The target is a bacterial glycolipid-binding domain-containing protein.

Target sequence: MPSIVWVKDEGAEYAHVELSGGRLSAVGTAVGGGPVPYRLEYELLTGPRYVTAVLTVRSEGAGWTRSLDLRRGVDGAWSIGADASGALEGAEPGGDASLLDGALDCDLGLSPLTNSMPVLRHAMLGGGDPVDLTMAWVSVPHLAVVRDAQRYTPLGGGVVRYESDGFRADIAFGSEGLVATYPGIARQVTAS

Starting minibinder sequence: MSEEEDEREERRIQRKLIKLERWYNRYWPQNGGDPNSPAVQQYLRLYEQLLEELREVRRRRRRR

The predicted pose of the binder on its target:
Amino acid sequence: MPSIVWVKDEGAEYAHVELSGGRLSAVGTAVGGGPVPYRLEYELLTGPRYVTAVLTVRSEGAGWTRSLDLRRGVDGAWSIGADASGALEGAEPGGDASLLDGALDCDLGLSPLTNSMPVLRHAMLGGGDPVDLTMAWVSVPHLAVVRDAQRYTPLGGGVVRYESDGFRADIAFGSEGLVATYPGIARQVTAS
Amino acid sequence: MSEEEDEREERRIQRKLIKLERWYNRYWPQNGGDPNSPAVQQYLRLYEQLLEELREVRRRRRRR
């Protein structure tokens, strides 16, 4: 059961990850210094085939906090709870759960953790065709939630191409299915 | 400005803010976090402009 640290251009993230029985669970902590400095805690639970069941997130900075409770029921219906306190400006946390119909995965912004679920579910490290996915995308640190169309393409050598709305990144994964290098965003810190 | 018009305007502003937040969650780190790049500066200006618009719409709606 790995504990993982990613260093990021904008900060750092720790995650304790458990992979068992076609399920992923994780507890993580991130800090970032982007335009809005923040600290963030999350918990992620999936059901079988790595399909998101619950993502809870709490973010905070100087004089503000936000929280998100994002759930996907066994019937595929999403529900979103959100709260905000203090003076952070920007989009409101949460969103319209009805727009998430068809999504199997959450995608927590700036976190390499949530790129693992599609890769593991589709066994992409063993190759295969491109997969088009609908995601429940979560902004950081604001915790707004929107639908996001993404494409994952196995490229071989532990690399999967991620594409969304013109953005592209070739993400390298470890053999366990966790991100090793996400160019321009994060790299895993490894003992040498 | 009617109540209905203010509600539509706030939703429009919120959608634009989310689009910009998505951009900086993806492209800002990929640009090495350089606040001085022309693309980052343009997006930061647009974000602040949208925040000013949001503050104004919310002031109008609070008076209702």

All structures and outcomes here are computational predictions, and none has been tested in the lab.

Problem: What happens with E21L+L51N? Binder E21 hydrogen-bonds to target S139 and the A91 backbone and rests against H142, while binder L51, on the second helix, leans on target E89.

Solution: Predicted binding is much weaker, and the starting sequence remains the working design. No reliable bound arrangement emerges. Leucine cannot make glutamate's hydrogen bonds, which is a plausible cause, but either edit could be responsible.

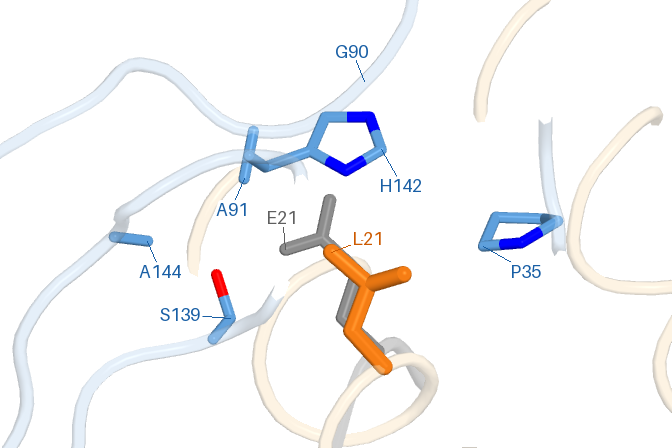
E21L beside target A91, S139 and H142, with the old side chain in gray, the new one in orange and target residues in blue. These views use one predicted model apiece and draw its polar contacts as dashes; the text follows the consensus of the predictions, so the two can differ.

Problem: How does Q14K+I18F fare? On the binder's first helix, Q14 hydrogen-bonds to the backbone of target E92, and I18 nestles against target A91, A144 and V146.

Solution: The calculation strongly disfavors this candidate and cannot place it on the target with confidence. Phenylalanine may be too bulky for that patch of small nonpolar residues, though its effect cannot be separated from the lysine's.

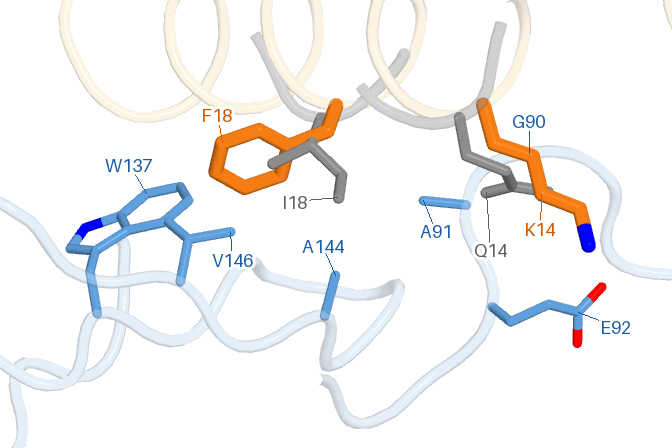
Q14K+I18F with target A91, E92, A144 and V146.

Problem: What does R22K+Y27Q do? Binder R22 lies against target W137 and forms a salt bridge with D148. Binder Y27 contacts target F167 and hydrogen-bonds to its backbone.

Solution: Predicted binding is stronger, and this candidate becomes the working design. Binder K22 keeps both of arginine's partners and adds a salt bridge to target D165, while Q27 only grazes target F167. The extra charge pairing may help, but neither edit is tested alone.

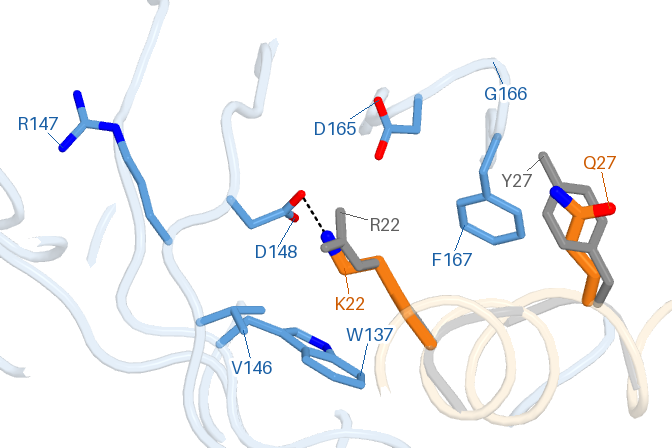
R22K+Y27Q with target W137, D148, D165 and F167.

Problem: What follows from K22Q? The binder's new lysine touches target W137 and pairs with D148 and D165.

Solution: The predicted effect is negative, so lysine stays. Glutamine still meets target W137 but loses both salt bridges, although binder K19 picks up target D165. A neutral, polar side chain seems a poorer match for this mix of aromatic and acidic neighbors.

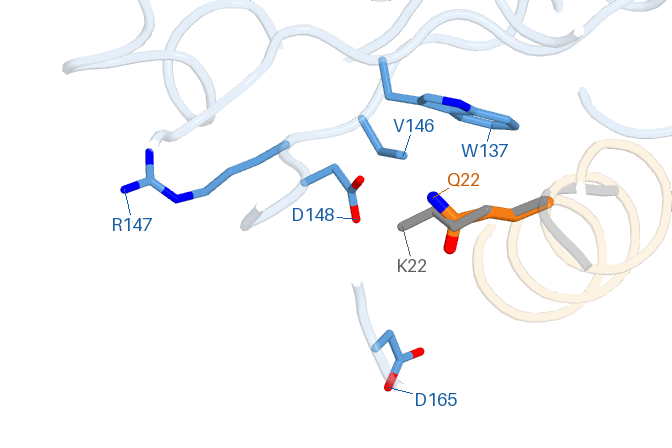
K22Q near target W137, D148 and D165.

Problem: Where does L17D+Y47R lead? Binder L17 covers target G90 and A91, and binder Y47 reaches from the second helix to hydrogen-bond with target H142.

Solution: To much weaker predicted binding, so both edits are dropped. Binder D17 hydrogen-bonds to the target's A91 backbone, and R47 to target H142 and the E89 backbone. Some packing appears elsewhere too, but binder E21 and N25 lose their bonds to the target backbone, and N25 leaves target W137. The new contacts apparently fail to repay those losses.

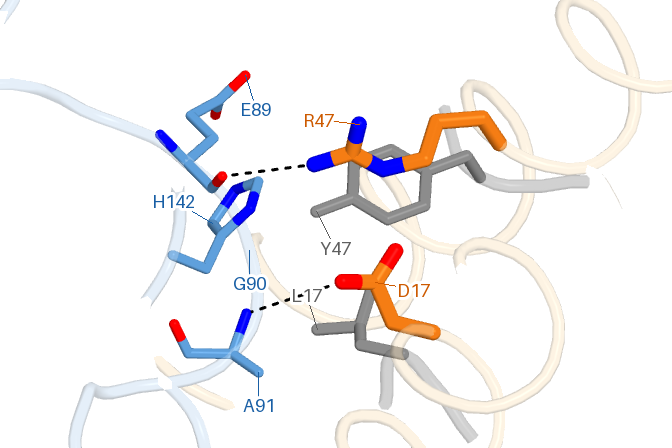
L17D+Y47R with target E89, G90, A91 and H142.

Problem: What about L17T+Q30N? Binder L17 sits on target G90 and A91. Binder Q30 touches target F167 and G184 and hydrogen-bonds to the P183 backbone.

Solution: This candidate is heavily disfavored by the calculation. Binder T17 keeps only target G90, N30 has no lasting contact, and binder E21 and Y47 lose their hydrogen bonds to target H142. Both replacements are shorter, so lost reach is a likely explanation.

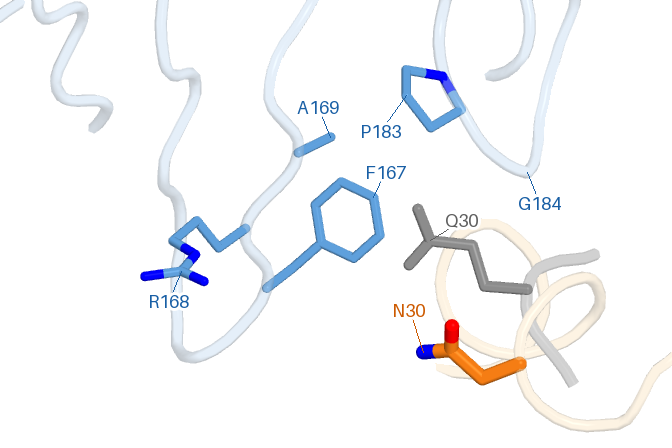
Q30N with target F167, P183 and G184.

Problem: How does the working design respond to N25D+R26A? Binder N25 fits against target L110 and W137 and hydrogen-bonds to the V140 backbone. Binder R26 forms a salt bridge with target D148, hydrogen-bonds to Y162 and S164, and lies along F167.

Solution: Predicted binding weakens sharply, with no dependable complex to inspect. Alanine cannot replace arginine's polar network, and aspartate puts a charge beside nonpolar residues while giving up a hydrogen-bond donor. Either change might be enough.

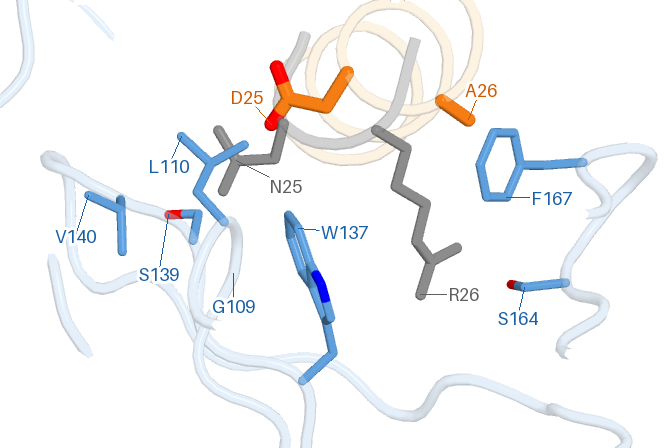
N25D+R26A with target L110, W137, V140, S164 and F167.

Problem: What comes of N25L+W28L? Binder N25 contacts target L110, W137 and the V140 backbone, while binder W28 rests on target G34.

Solution: The predicted effect is strongly negative. Binder L25 retains only target L110, and L28 shifts to target I185. Binder Q14, L17 and E21 also lose contacts with the target's A91 and E92. Leucine's inability to bond to V140 may loosen the helix, though removing tryptophan could matter too.

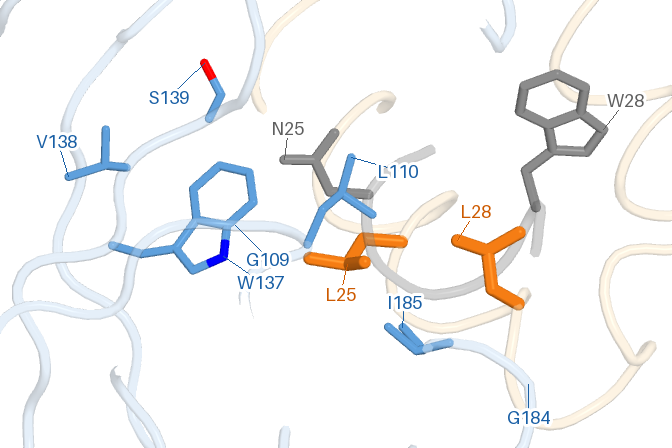
N25L+W28L with target L110, W137 and I185.

Problem: What is the effect of K22L+Y24T? Binder K22 meets target W137, D148 and D165. Binder Y24 lies over target G34 and P35 and hydrogen-bonds to the G34 backbone.

Solution: Predicted binding is about the same, and the working design stands. Binder L22 keeps target W137, T24 keeps target P35, and E21 gains packing against target S139. The salt bridges at position 22 thus look dispensable here. Leucine may suit the tryptophan better than glutamine does, or Y24T may offset a loss.

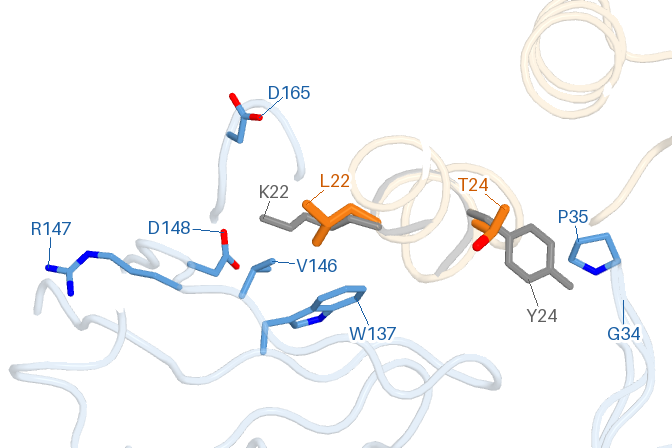
K22L+Y24T with target G34, P35, W137 and D148.

Problem: What does E21M do on its own? In the working design, binder E21 hydrogen-bonds to target S139, H142 and the A91 backbone.

Solution: The calculation disfavors it by a wide margin. Methionine only brushes its target neighbors, including S139 and H142, and binder L17, W28 and Y47 lose contacts as well. This single edit suggests that the site needs a good hydrogen-bond acceptor, for which a nonpolar chain of similar length is no substitute.

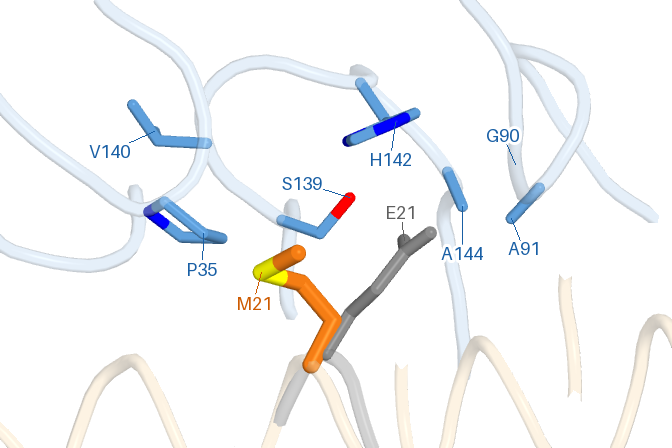
E21M among target A91, S139, V140 and H142.

Problem: How does E21K+N25L turn out? Binder E21 bonds to target A91, S139 and H142, and binder N25 bonds to target V140 while touching L110 and W137.

Solution: Predicted binding is far weaker, and the binder's placement becomes uncertain. Reversing one residue's charge and removing the other's amide probably breaks both links to the target backbone, in line with the earlier candidates at these positions.

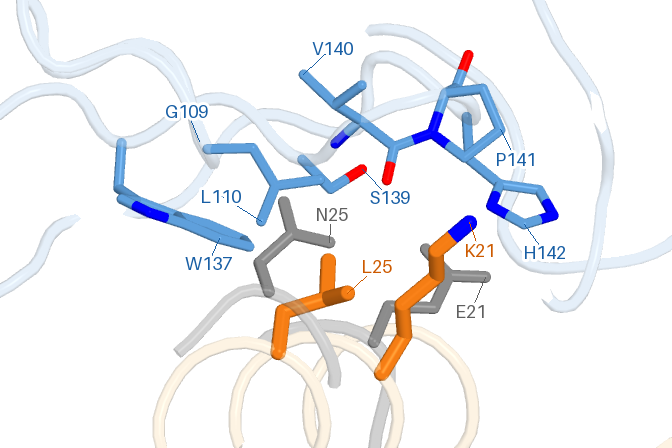
E21K+N25L laid onto the working design's pose, with target L110, W137, S139, V140 and H142.

Problem: What happens with P29I+L54P? Binder P29 sits against target I185, while binder L54, in the second helix, just skims target G90.

Solution: The predicted effect is large and negative. Binder I29 spreads across target F167, G184 and I185, and P54 makes no stable contact. Binder N25 loses its bond to target V140, and binder I18 and W28 lose some packing. A new proline may distort the second helix, or the bulkier isoleucine may displace the first.

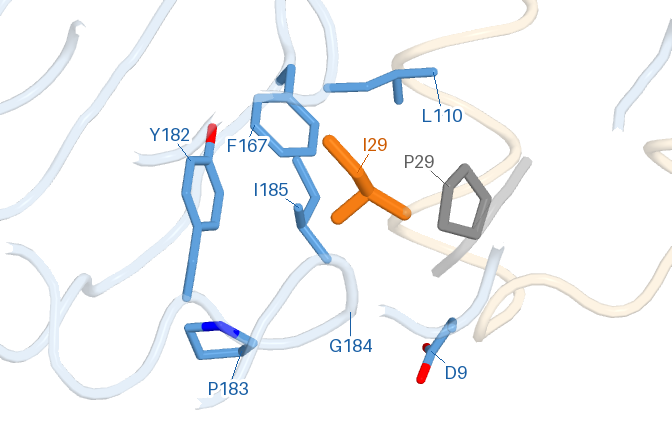
P29I with target F167, G184 and I185.

Problem: How does R58K compare? Binder R58, on the second helix, forms a salt bridge with target E92.

Solution: The predicted effect is neutral, and arginine stays. Lysine makes the same salt bridge, suggesting that either positive side chain serves here.

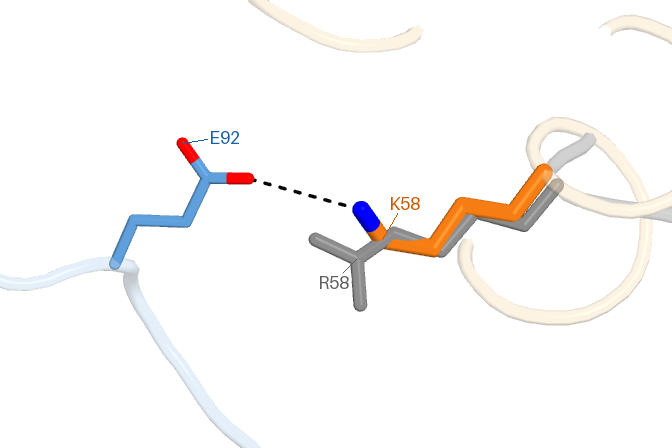
R58K opposite target E92.

Problem: What does Y24F bring? Binder Y24 contacts target G34 and P35, with a hydrogen bond to the G34 backbone.

Solution: The calculation favors this edit, which joins R22K+Y27Q in the working design. Binder F24 keeps target P35 but gives up G34, and binder E21 loses its hydrogen bond to target H142. Aromatic rings often pack well against proline, and the hydroxyl may be costly to bury, but the contacts alone do not explain the gain.

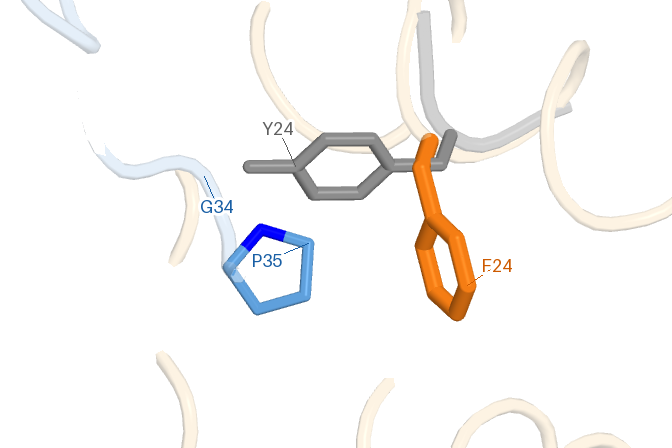
Y24F beside target G34 and P35.

Problem: What about P35R? This is the binder's own P35, a loop residue with no regular partner on the target.

Solution: Predicted binding hardly moves, and the edit is not kept. The arginine makes only glancing contact with the target's P35, probably too little to matter.

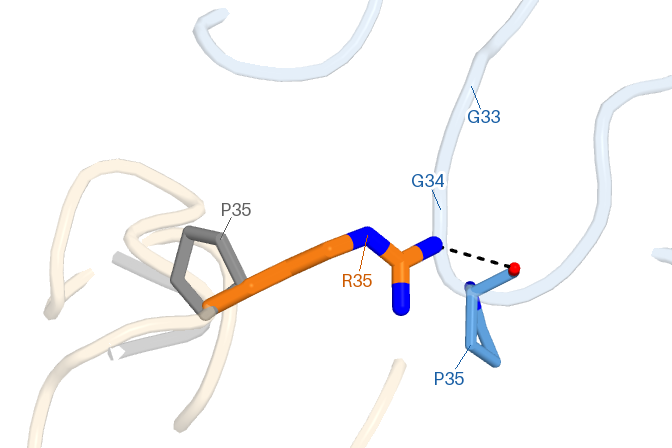
Binder edit P35R near target G33, G34 and P35.

Problem: How does P29G fare? Binder P29, late in the first helix, touches target I185.

Solution: The calculation has no clear preference, so proline remains. Glycine lightly brushes target D9 and G184, binder Q27 comes away from target F167, and binder E10 approaches the like-charged target E92. The proline's packing appears to contribute little.

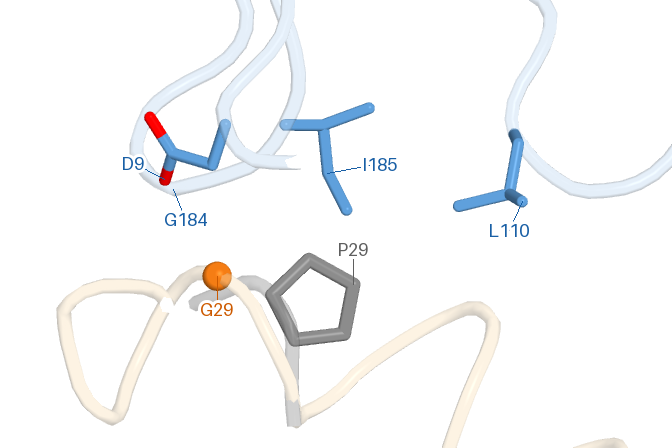
P29G with target D9, G184 and I185.

Problem: And P29G+R64F? Binder P29 rests on target I185, while R64, at the binder's tip, has no persistent target contact.

Solution: Predicted binding is essentially unchanged, and neither edit is carried forward. Binder G29 again skims target D9 and G184. The phenylalanine finds no partner, which probably explains why adding it makes no difference.

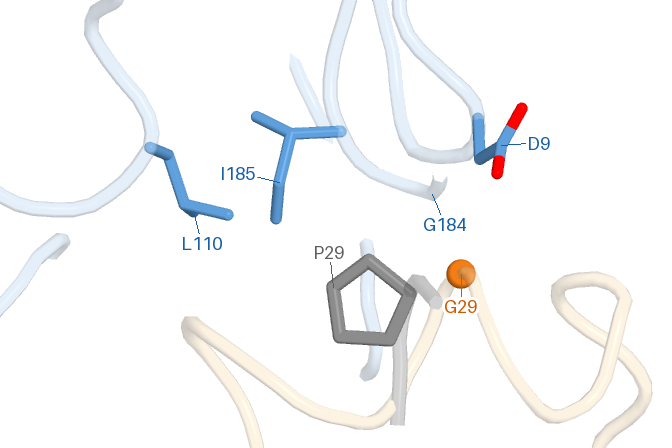
P29G with target D9, L110, G184 and I185.

Problem: What does D6L do? Binder D6 sits early in the first helix and does not consistently touch the target.

Solution: The predicted effect is negligible, and aspartate stays. Leucine also remains out of contact, and binder E10 again drifts near target E92. The position seems to lie outside the interface.

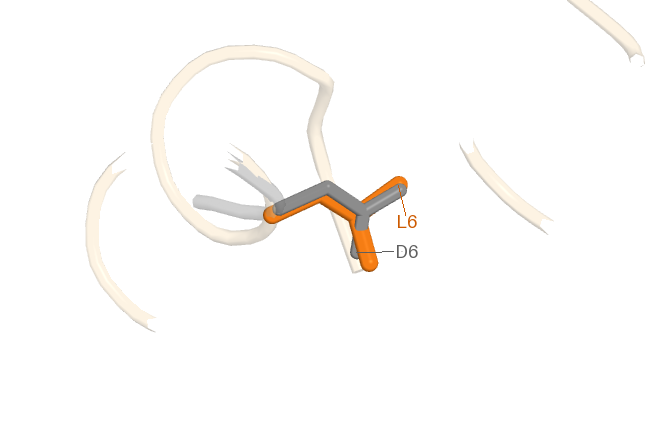
D6L, with no target residue close enough to be drawn.

The best design overall carries R22K+Y24F+Y27Q. Its predicted binding is much stronger than that of the starting design, and its interface is modelled with confidence.

Final sequence: MSEEEDEREERRIQRKLIKLEKWFNRQWPQNGGDPNSPAVQQYLRLYEQLLEELREVRRRRRRR

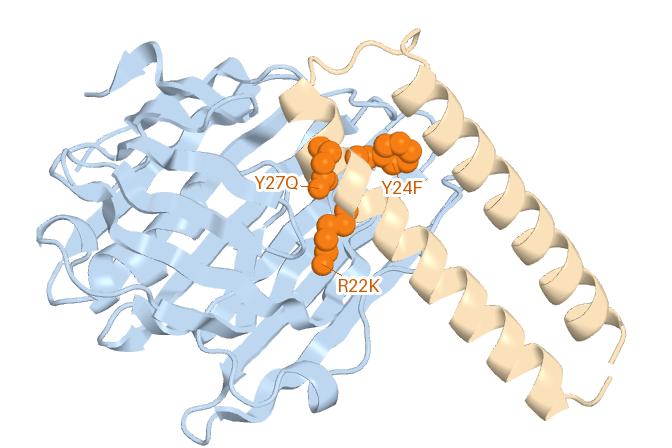
The whole final complex, with the target in pale blue, the binder in pale orange and the side chains of R22K+Y24F+Y27Q as orange spheres.

The predictions favor a binder whose first helix makes polar links to the target's loop backbones. The clearest case is binder E21, which accepts a hydrogen bond from target A91 and lies against H142. Binder N25, bonded to target V140, and binder R26, engaging target D148, Y162 and S164, also look worth preserving, although they are only edited in pairs. The same caution applies to the medium-sized nonpolar side chains of binder L17 and I18 around target A91, and to the reach of binder Q30 toward target F167 and G184.

At binder position 22, lysine is favored over glutamine beside target W137 and D148, while leucine is tolerated alongside Y24T. At position 24, phenylalanine is favored over tyrosine against target P35. Position 27 accommodates glutamine, and position 58 takes either arginine or lysine opposite target E92. The edits tried at binder positions 6, 35 and 64 change little, as does glycine at 29.

The calculations argue against a nonpolar replacement for binder E21. Paired edits also warn against a positive charge there, leucine or aspartate at 25, stripping the side chain from 26, short polar residues at 17, a bulky ring at 18 and proline within the second helix. Candidates that gain contacts while losing the backbone links made by E21 or N25 still come out with much weaker predicted binding.